# A Nanobody for the S4 Domain Protein of *Aphanocapsa feldmannii*

## The chemical problem

The target was an RNA-binding S4 domain-containing protein from *Aphanocapsa feldmannii*, and the binder was a nanobody, a single antibody domain that reaches its target mostly through three loops, CDR1, CDR2 and CDR3. Everything below, structures and binding effects alike, was estimated by computer modeling and has not been tested by experiment.

Target sequence: MADRIKLDSFLKAMNVVESGGIAKQLIGTGVVRVNGLVETRRGRKLVAGDQVEIRGTALEVPFLPLP

Starting nanobody: QVQLQQSGGGLVQAGGSLRLSCAASGRTFRPIAMGWFRQAPGKEREFVGGIYLKIGFITYADSVRGRFTISRDDAKATVYLQMNSLKPEDTAVYYCATVARDLVSGRIEGRGIWGQGTQVTVSS

Residues were numbered sequentially along each chain as shown, not by an antibody scheme.

The site was mostly greasy, with charges at its rim. The target's C-terminal tail offered P62, F63, L64 and P65, its helices offered F10, A13 and M14, and I5 lay nearby in a loop. Around them sat charged D3, R4 and K12. A binder here had to bury oily surface while still satisfying polar groups.

In the starting model, the binder's Y52, in CDR2, was the busiest residue. It lay against the target's I5, F10, A13, M14 and P62, and its side chain hydrogen-bonded to the backbone of P62. Binder residues A33, F37, F47, A97 and V99 gathered around F63, while K54 hydrogen-bonded to N15 and R65 formed a salt bridge with D3.

## Mutant 1: I32V, A33V, I55T

Two mutations fell in CDR1 and one in CDR2. The predicted effect was strongly negative, so the starting nanobody remained the best design so far. Before the change, I32 touched the target's M14, A33 touched F63, and I55 sat among I5, S9, K12 and A13. Afterwards the model gave no reliable placement, so there were no new contacts to compare. Threonine is more polar than isoleucine, which may have suited the greasy part of this surface poorly, but the three mutations cannot be separated.

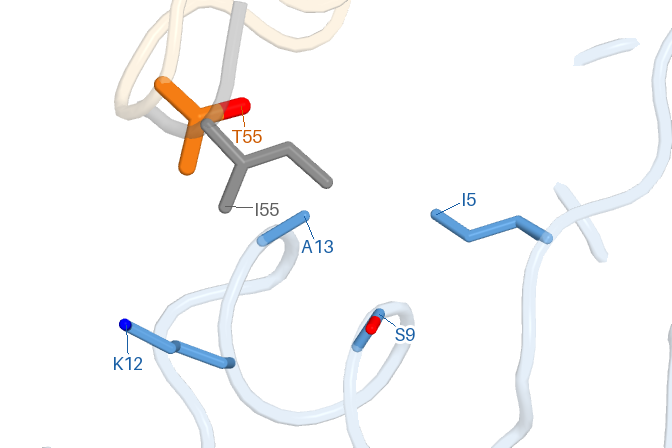
Close-up of I55T, with the old side chain in gray, the new one in orange and target residues I5, S9, K12 and A13 in blue. Throughout, dashed lines are the polar contacts of just the one model drawn; only those that persist from model to model count as bonds in the text.

## Mutant 2: I32M, F57D, I108G

This mutant changed one residue in each CDR. Its predicted effect was strongly negative, and the starting nanobody was kept. F57 had covered the target's R4, I5 and L64, while I32 and I108 had both touched M14. The mutant's binding position could not be modeled with confidence. Aspartate is small and charged where phenylalanine is large and oily, so lost greasy contact is a plausible cause, though the other two mutations may have contributed.

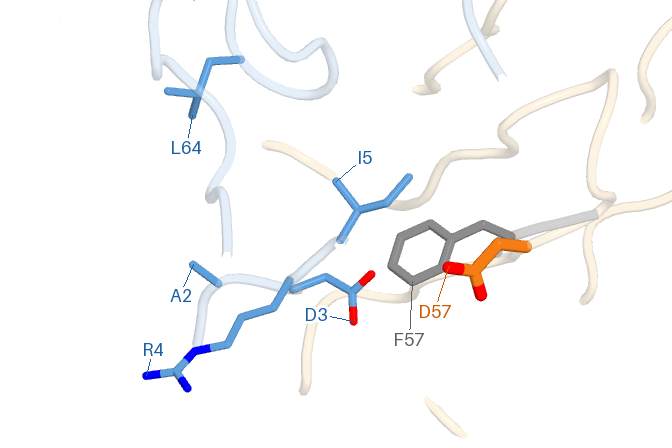
Close-up of F57D, with target residues A2, D3, R4, I5 and L64.

## Mutant 3: I55Y, V99A, I108T

Here one CDR2 residue and two CDR3 residues changed together. Again the predicted effect was strongly negative, leaving the starting nanobody in place. I55 had nestled against the target's I5, S9, K12 and A13, V99 against P62 and F63, and I108 against M14. No dependable pose emerged for the mutant. Tyrosine is much bulkier than isoleucine and may not have fitted the space at position 55, but the trial did not isolate it.

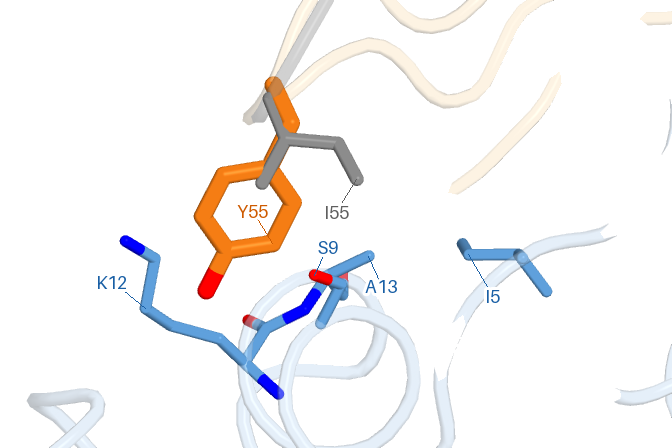
Close-up of I55Y, with the variant laid onto the earlier design's pose and target residues I5, S9, K12 and A13 drawn.

## Mutant 4: G35Q, Y52W, K54R

G35 lies in CDR1, and Y52 and K54 in CDR2. For this trio the predicted effect was strongly negative, and the best design so far did not change. G35 had only grazed the target's F63. Y52 had its broad greasy contact and its hydrogen bond to the backbone of P62, while K54 lay along K12 and hydrogen-bonded to N15. The model could not settle where the mutant would sit. Arginine keeps lysine's positive charge, so a change in charge at position 54 does not explain the result; the added bulk at all three positions may have.

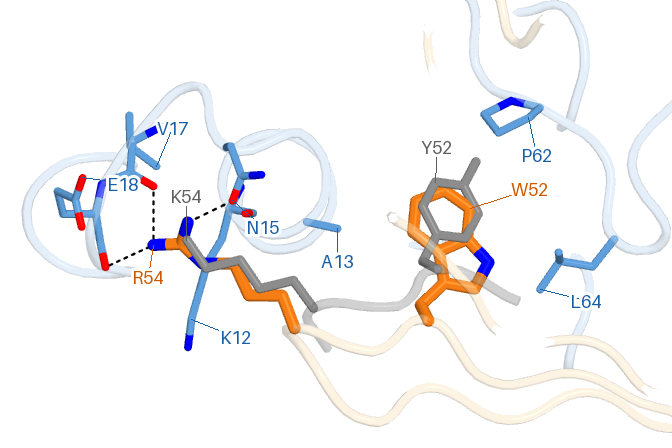
Close-up of Y52W and K54R, with target residues K12, A13, N15, V17, E18, P62 and L64.

## Mutant 5: Y52D

This single mutation replaced the central CDR2 tyrosine. The predicted effect was strongly negative, and the starting nanobody stayed the best design so far. Y52 had combined contact with the target's I5, F10, A13, M14 and P62 with a hydrogen bond to P62's backbone. With aspartate there, no convincing pose was found. Because nothing else changed, the loss can be assigned to this position. The likely reason is that a small, negatively charged side chain could not replace an aromatic ring on an oily surface.

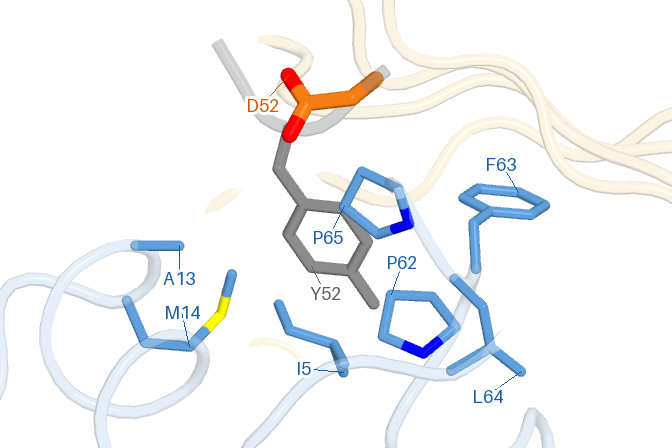
Close-up of Y52D, with target residues I5, A13, M14, P62, F63, L64 and P65.

## Mutant 6: M34E

Position 34 is in CDR1, at the margin of the contact with the target's F63. The predicted effect was neutral, so the mutation was not carried forward. Methionine had touched F63 only lightly, and so did glutamate. That slight contact probably explains why even a new negative charge was tolerated.

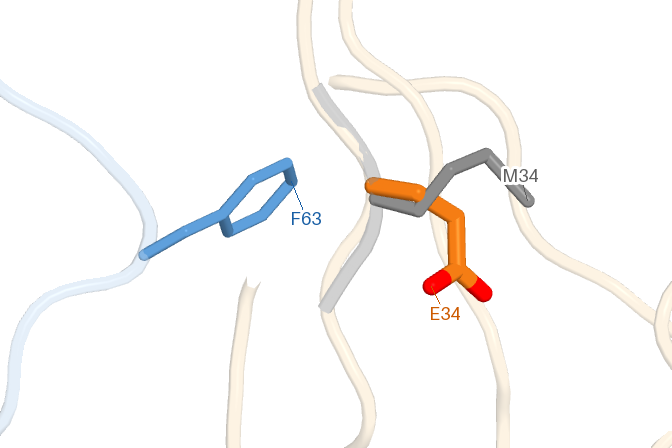
Close-up of M34E, with target residue F63.

## Mutant 7: Y52V, F57W

Both mutations were in CDR2. Together they had a strongly negative predicted effect, and the starting nanobody was retained. The original Y52 held the center of the interface and bonded to the backbone of P62, while F57 lay over the target's R4, I5 and L64. The mutant had no trustworthy modeled position. Valine has neither the ring nor the hydroxyl of tyrosine, which may have cost both kinds of contact at position 52. The share owed to F57W is unknown.

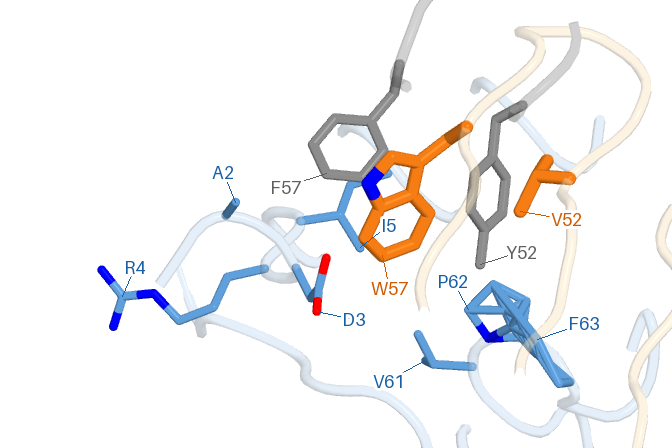
Close-up of Y52V and F57W, with target residues A2, D3, R4, I5, V61, P62 and F63.

## Mutant 8: A33S

This mutant added a single hydroxyl group in CDR1. Small as the mutation was, its predicted effect was strongly negative, and the best design so far was unchanged. A33 had rested directly against the target's F63. With serine, the binding pose was no longer predicted with confidence. Serine is nearly as small as alanine but polar, so one inference is that a polar group was unwelcome beside F63's ring.

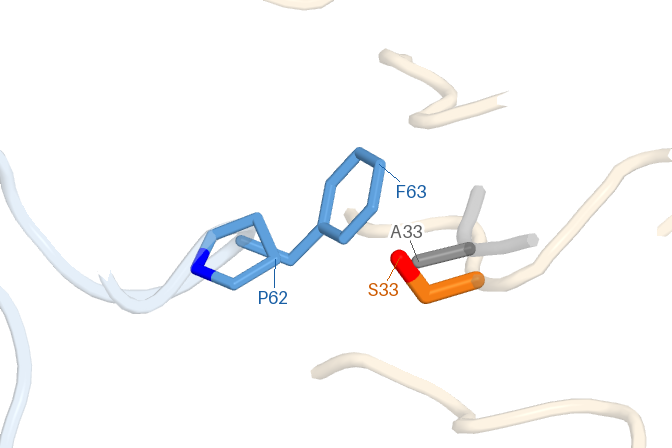
Close-up of A33S, with target residues P62 and F63.

## Mutant 9: M34Y

The CDR1 position next to A33 now received an aromatic side chain. The predicted effect was positive, and M34Y was carried forward, making this mutant the best design so far. Y34 touched the target's F63 as lightly as M34 had. The listed contacts therefore do not explain the gain.

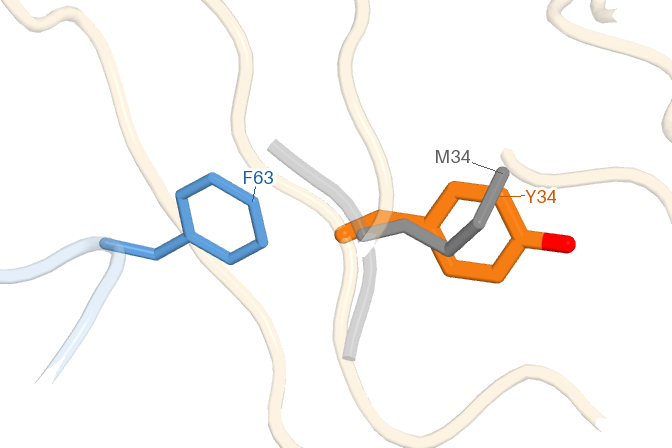
Close-up of M34Y, with target residue F63.

## Mutant 10: I32P, T59S

One mutation fell in CDR1 and the other in CDR2, both on top of M34Y. The predicted effect was positive, and both were carried forward in the new best design so far. P32 kept the contact with the target's M14. S59 kept its hydrogen bond to D3 but no longer touched L64 or P65. Elsewhere, binder residue R107 gained a hydrogen bond to Q51, and the backbones of I108 and the target's A58 became hydrogen-bonded, while R101 lost a bond to the backbone of M14. The new hydrogen bonds may have helped, but neither mutation can be credited alone.

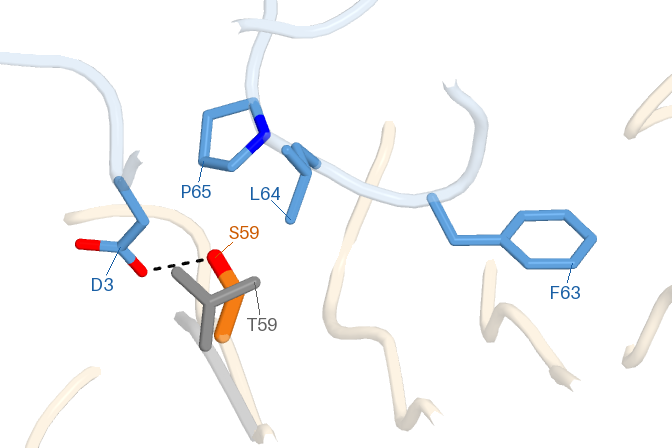
Close-up of T59S, with target residues D3, F63, L64 and P65.

## Mutant 11: R101M, R107K

Both mutations were in CDR3. The predicted effect was negative, so the M34Y, I32P, T59S design remained the best so far. R101 had made no steady contact, whereas M101 lay against the target's N15. R107 had hydrogen-bonded to Q51, but K107 merely came near T57. The backbone bond between I108 and A58 also disappeared. Lysine preserved the positive charge, so the lost hydrogen bonds are a likelier cause than charge, although the two mutations were not tested apart.

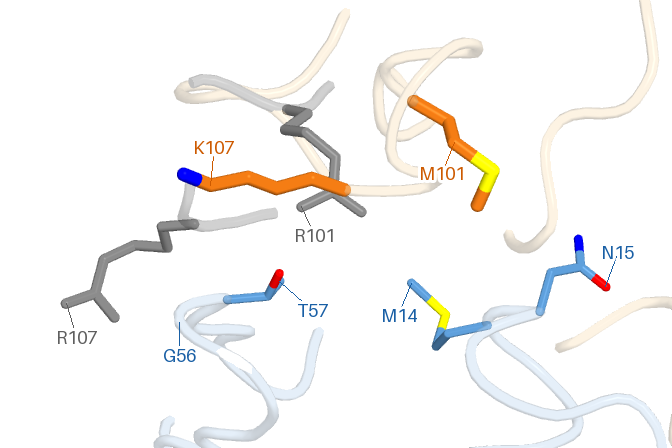
Close-up of R107K and R101M, with the old binder laid onto the new pose and target residues M14, N15, G56 and T57 drawn.

## Mutant 12: V99I, I108L, G110N

Three CDR3 residues changed here. The predicted effect was strongly negative, and the best design so far was kept. V99 had touched the target's M14 and F63; I99 touched P62 instead. L108 kept contact with L59 and gained M14, but the backbone bond to A58 was lost. N110 reached E60, where G110 had only skimmed P62 and F63. Farther away, F47 lost L64 and P65, which F37 now touched, F57 gained D3, and Y52 lost its bond to P62's backbone. The extra bulk at positions 99 and 110 may have disturbed the fit, since new contacts did not make up for the old ones.

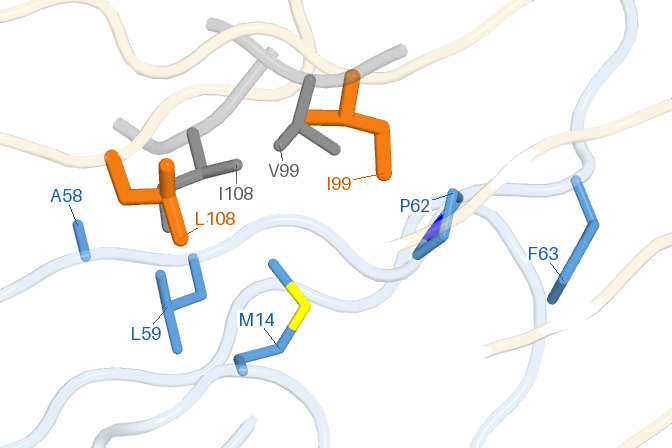
Close-up of I108L and V99I, with target residues M14, A58, L59, P62 and F63.

## Mutant 13: S59W, R101Q, R107V

This mutant combined one CDR2 mutation with two in CDR3. Its predicted effect was strongly negative, and nothing was carried forward. S59 had contacted and hydrogen-bonded to the target's D3, R107 had bonded to Q51, and R101 had no steady partner. The model offered no firm pose for the mutant. Tryptophan is far larger than serine, so crowding at position 59 is a reasonable suspicion, but not an isolated cause.

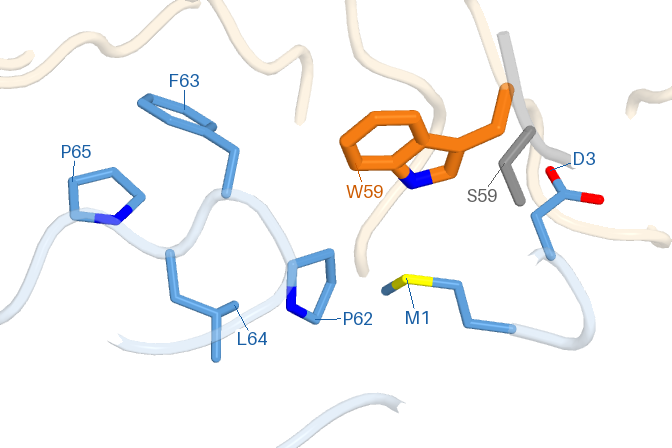
Close-up of S59W, with target residues M1, D3, P62, F63, L64 and P65.

## Mutant 14: A100P, L103Y, G112L

All three mutations lay in CDR3, at positions that had made no steady contact. The predicted effect was positive, and all three were carried forward in a new best design so far. Y103 now lay against the target's M14 and L59 and hydrogen-bonded to the backbone of E60. L112 met F63, and P100 still touched nothing. F57 also gained D3. In exchange, R107 lost its bond to Q51, and I108 lost its backbone bond to A58 and its contact with L59. The new aromatic and greasy contacts may have outweighed those losses, but the three mutations were not separated.

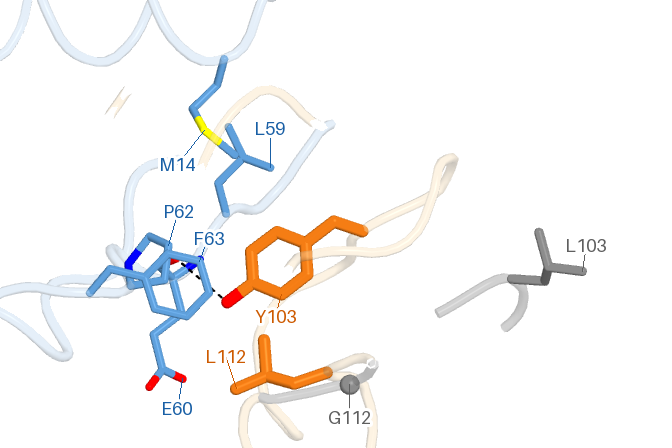
Close-up of L103Y and G112L, with the old binder laid onto the new pose and target residues M14, L59, E60, P62 and F63 drawn.

## Mutant 15: T98V, Y103P, S105N

CDR3 changed at three positions again. The predicted effect was negative, and the previous design stood. V98 grazed the target's F63 just as T98 had. Y103 had held M14, L59 and the backbone of E60, but P103 held nothing. S105 had paired with A58 through backbone hydrogen bonding and touched L59, and N105 lost both. S59 exchanged its bond to F63's backbone for one to D3, V99 gained P62 and I108 gained M14, while Y52 lost L64 and F57 lost D3. Proline has neither tyrosine's ring nor its hydroxyl, which fits the lost contacts at position 103. S105N may also have contributed.

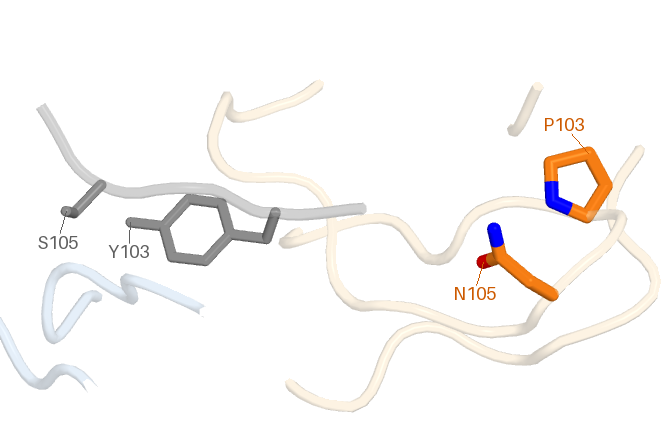
Close-up of Y103P and S105N, with the old binder laid onto the new pose and no target residue close enough to be drawn.

## Mutant 16: A33L, Y34M, Y52F

Two CDR1 mutations accompanied one in CDR2. The predicted effect was strongly negative, and none was carried forward. L33 kept the target's F63 and added M14 and P62, while M34 still made only slight contact with F63. F52 kept every greasy contact of Y52 but lost the hydrogen bond to P62's backbone, as expected without the hydroxyl. K54 gained a bond to K12's backbone, but P32 lost M14, and both A97 and V99 lost F63. The missing hydroxyl may have mattered, as may the bulk of L33; the trial cannot divide the blame.

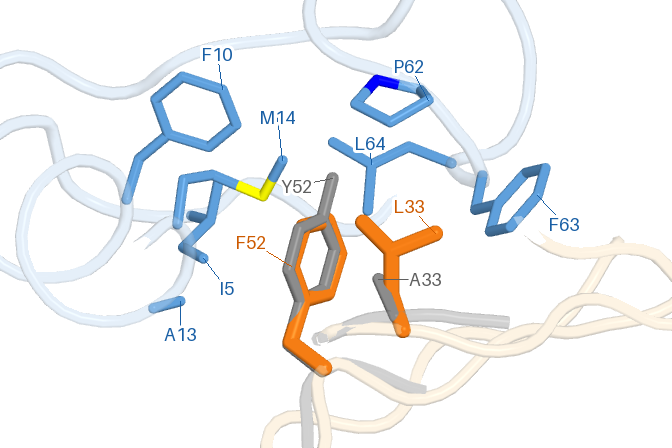
Close-up of Y52F and A33L, with target residues I5, F10, A13, M14, P62, F63 and L64.

## The best design overall

The best design overall was mutant 14, which carried M34Y, I32P, T59S, A100P, L103Y and G112L. Compared with the starting nanobody, its predicted effect was strongly positive, and its interface was modeled with confidence.

Final nanobody: QVQLQQSGGGLVQAGGSLRLSCAASGRTFRPPAYGWFRQAPGKEREFVGGIYLKIGFISYADSVRGRFTISRDDAKATVYLQMNSLKPEDTAVYYCATVPRDYVSGRIEGRLIWGQGTQVTVSS

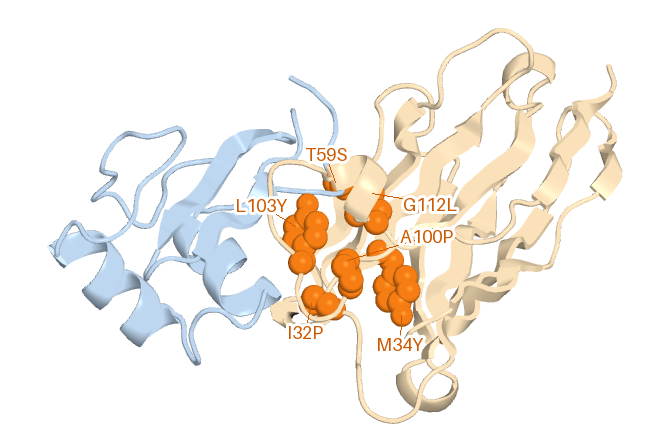
The whole final complex, with the target in pale blue, the binder in pale orange and the side chains that differ from the start as orange spheres.

## What this target wants from a binder

The predictions favored tyrosine at position 52, where an aromatic ring met the greasy center of the site and a hydroxyl reached the backbone of P62. Aspartate failed there on its own in the model, and tryptophan, valine and phenylalanine all appeared in strongly negative combinations.

Position 33, facing F63, favored small, nonpolar alanine. Serine alone was strongly negative, while valine and leucine were negative only in company, so the limit on size is less certain. Next door, position 34 was forgiving: glutamate was neutral and tyrosine positive, for reasons the contacts do not show.

Around this core, the predictions favored keeping I55 against I5 and A13, F57 over R4, I5 and L64, and K54 beside N15. Every replacement tried at these positions belonged to a strongly negative combination, so the evidence is suggestive rather than decisive. F37 and F47, which covered the tail, and R65, which paired with D3, were never varied. At position 59, a small hydroxyl-bearing residue looked suitable, and tryptophan looked risky.

In CDR3, the best model used Y103 against M14, L59 and the backbone of E60, S105 along A58, and L112 on F63. Their individual contributions remain unresolved. The bond from R107 to Q51 seemed dispensable once those contacts were present. Overall, the predictions favored aromatic and greasy side chains over the tail and helix, with polar groups where they had a definite partner. They advised against putting charge at the center, polarity beside F63, or extra bulk in places that were already filled.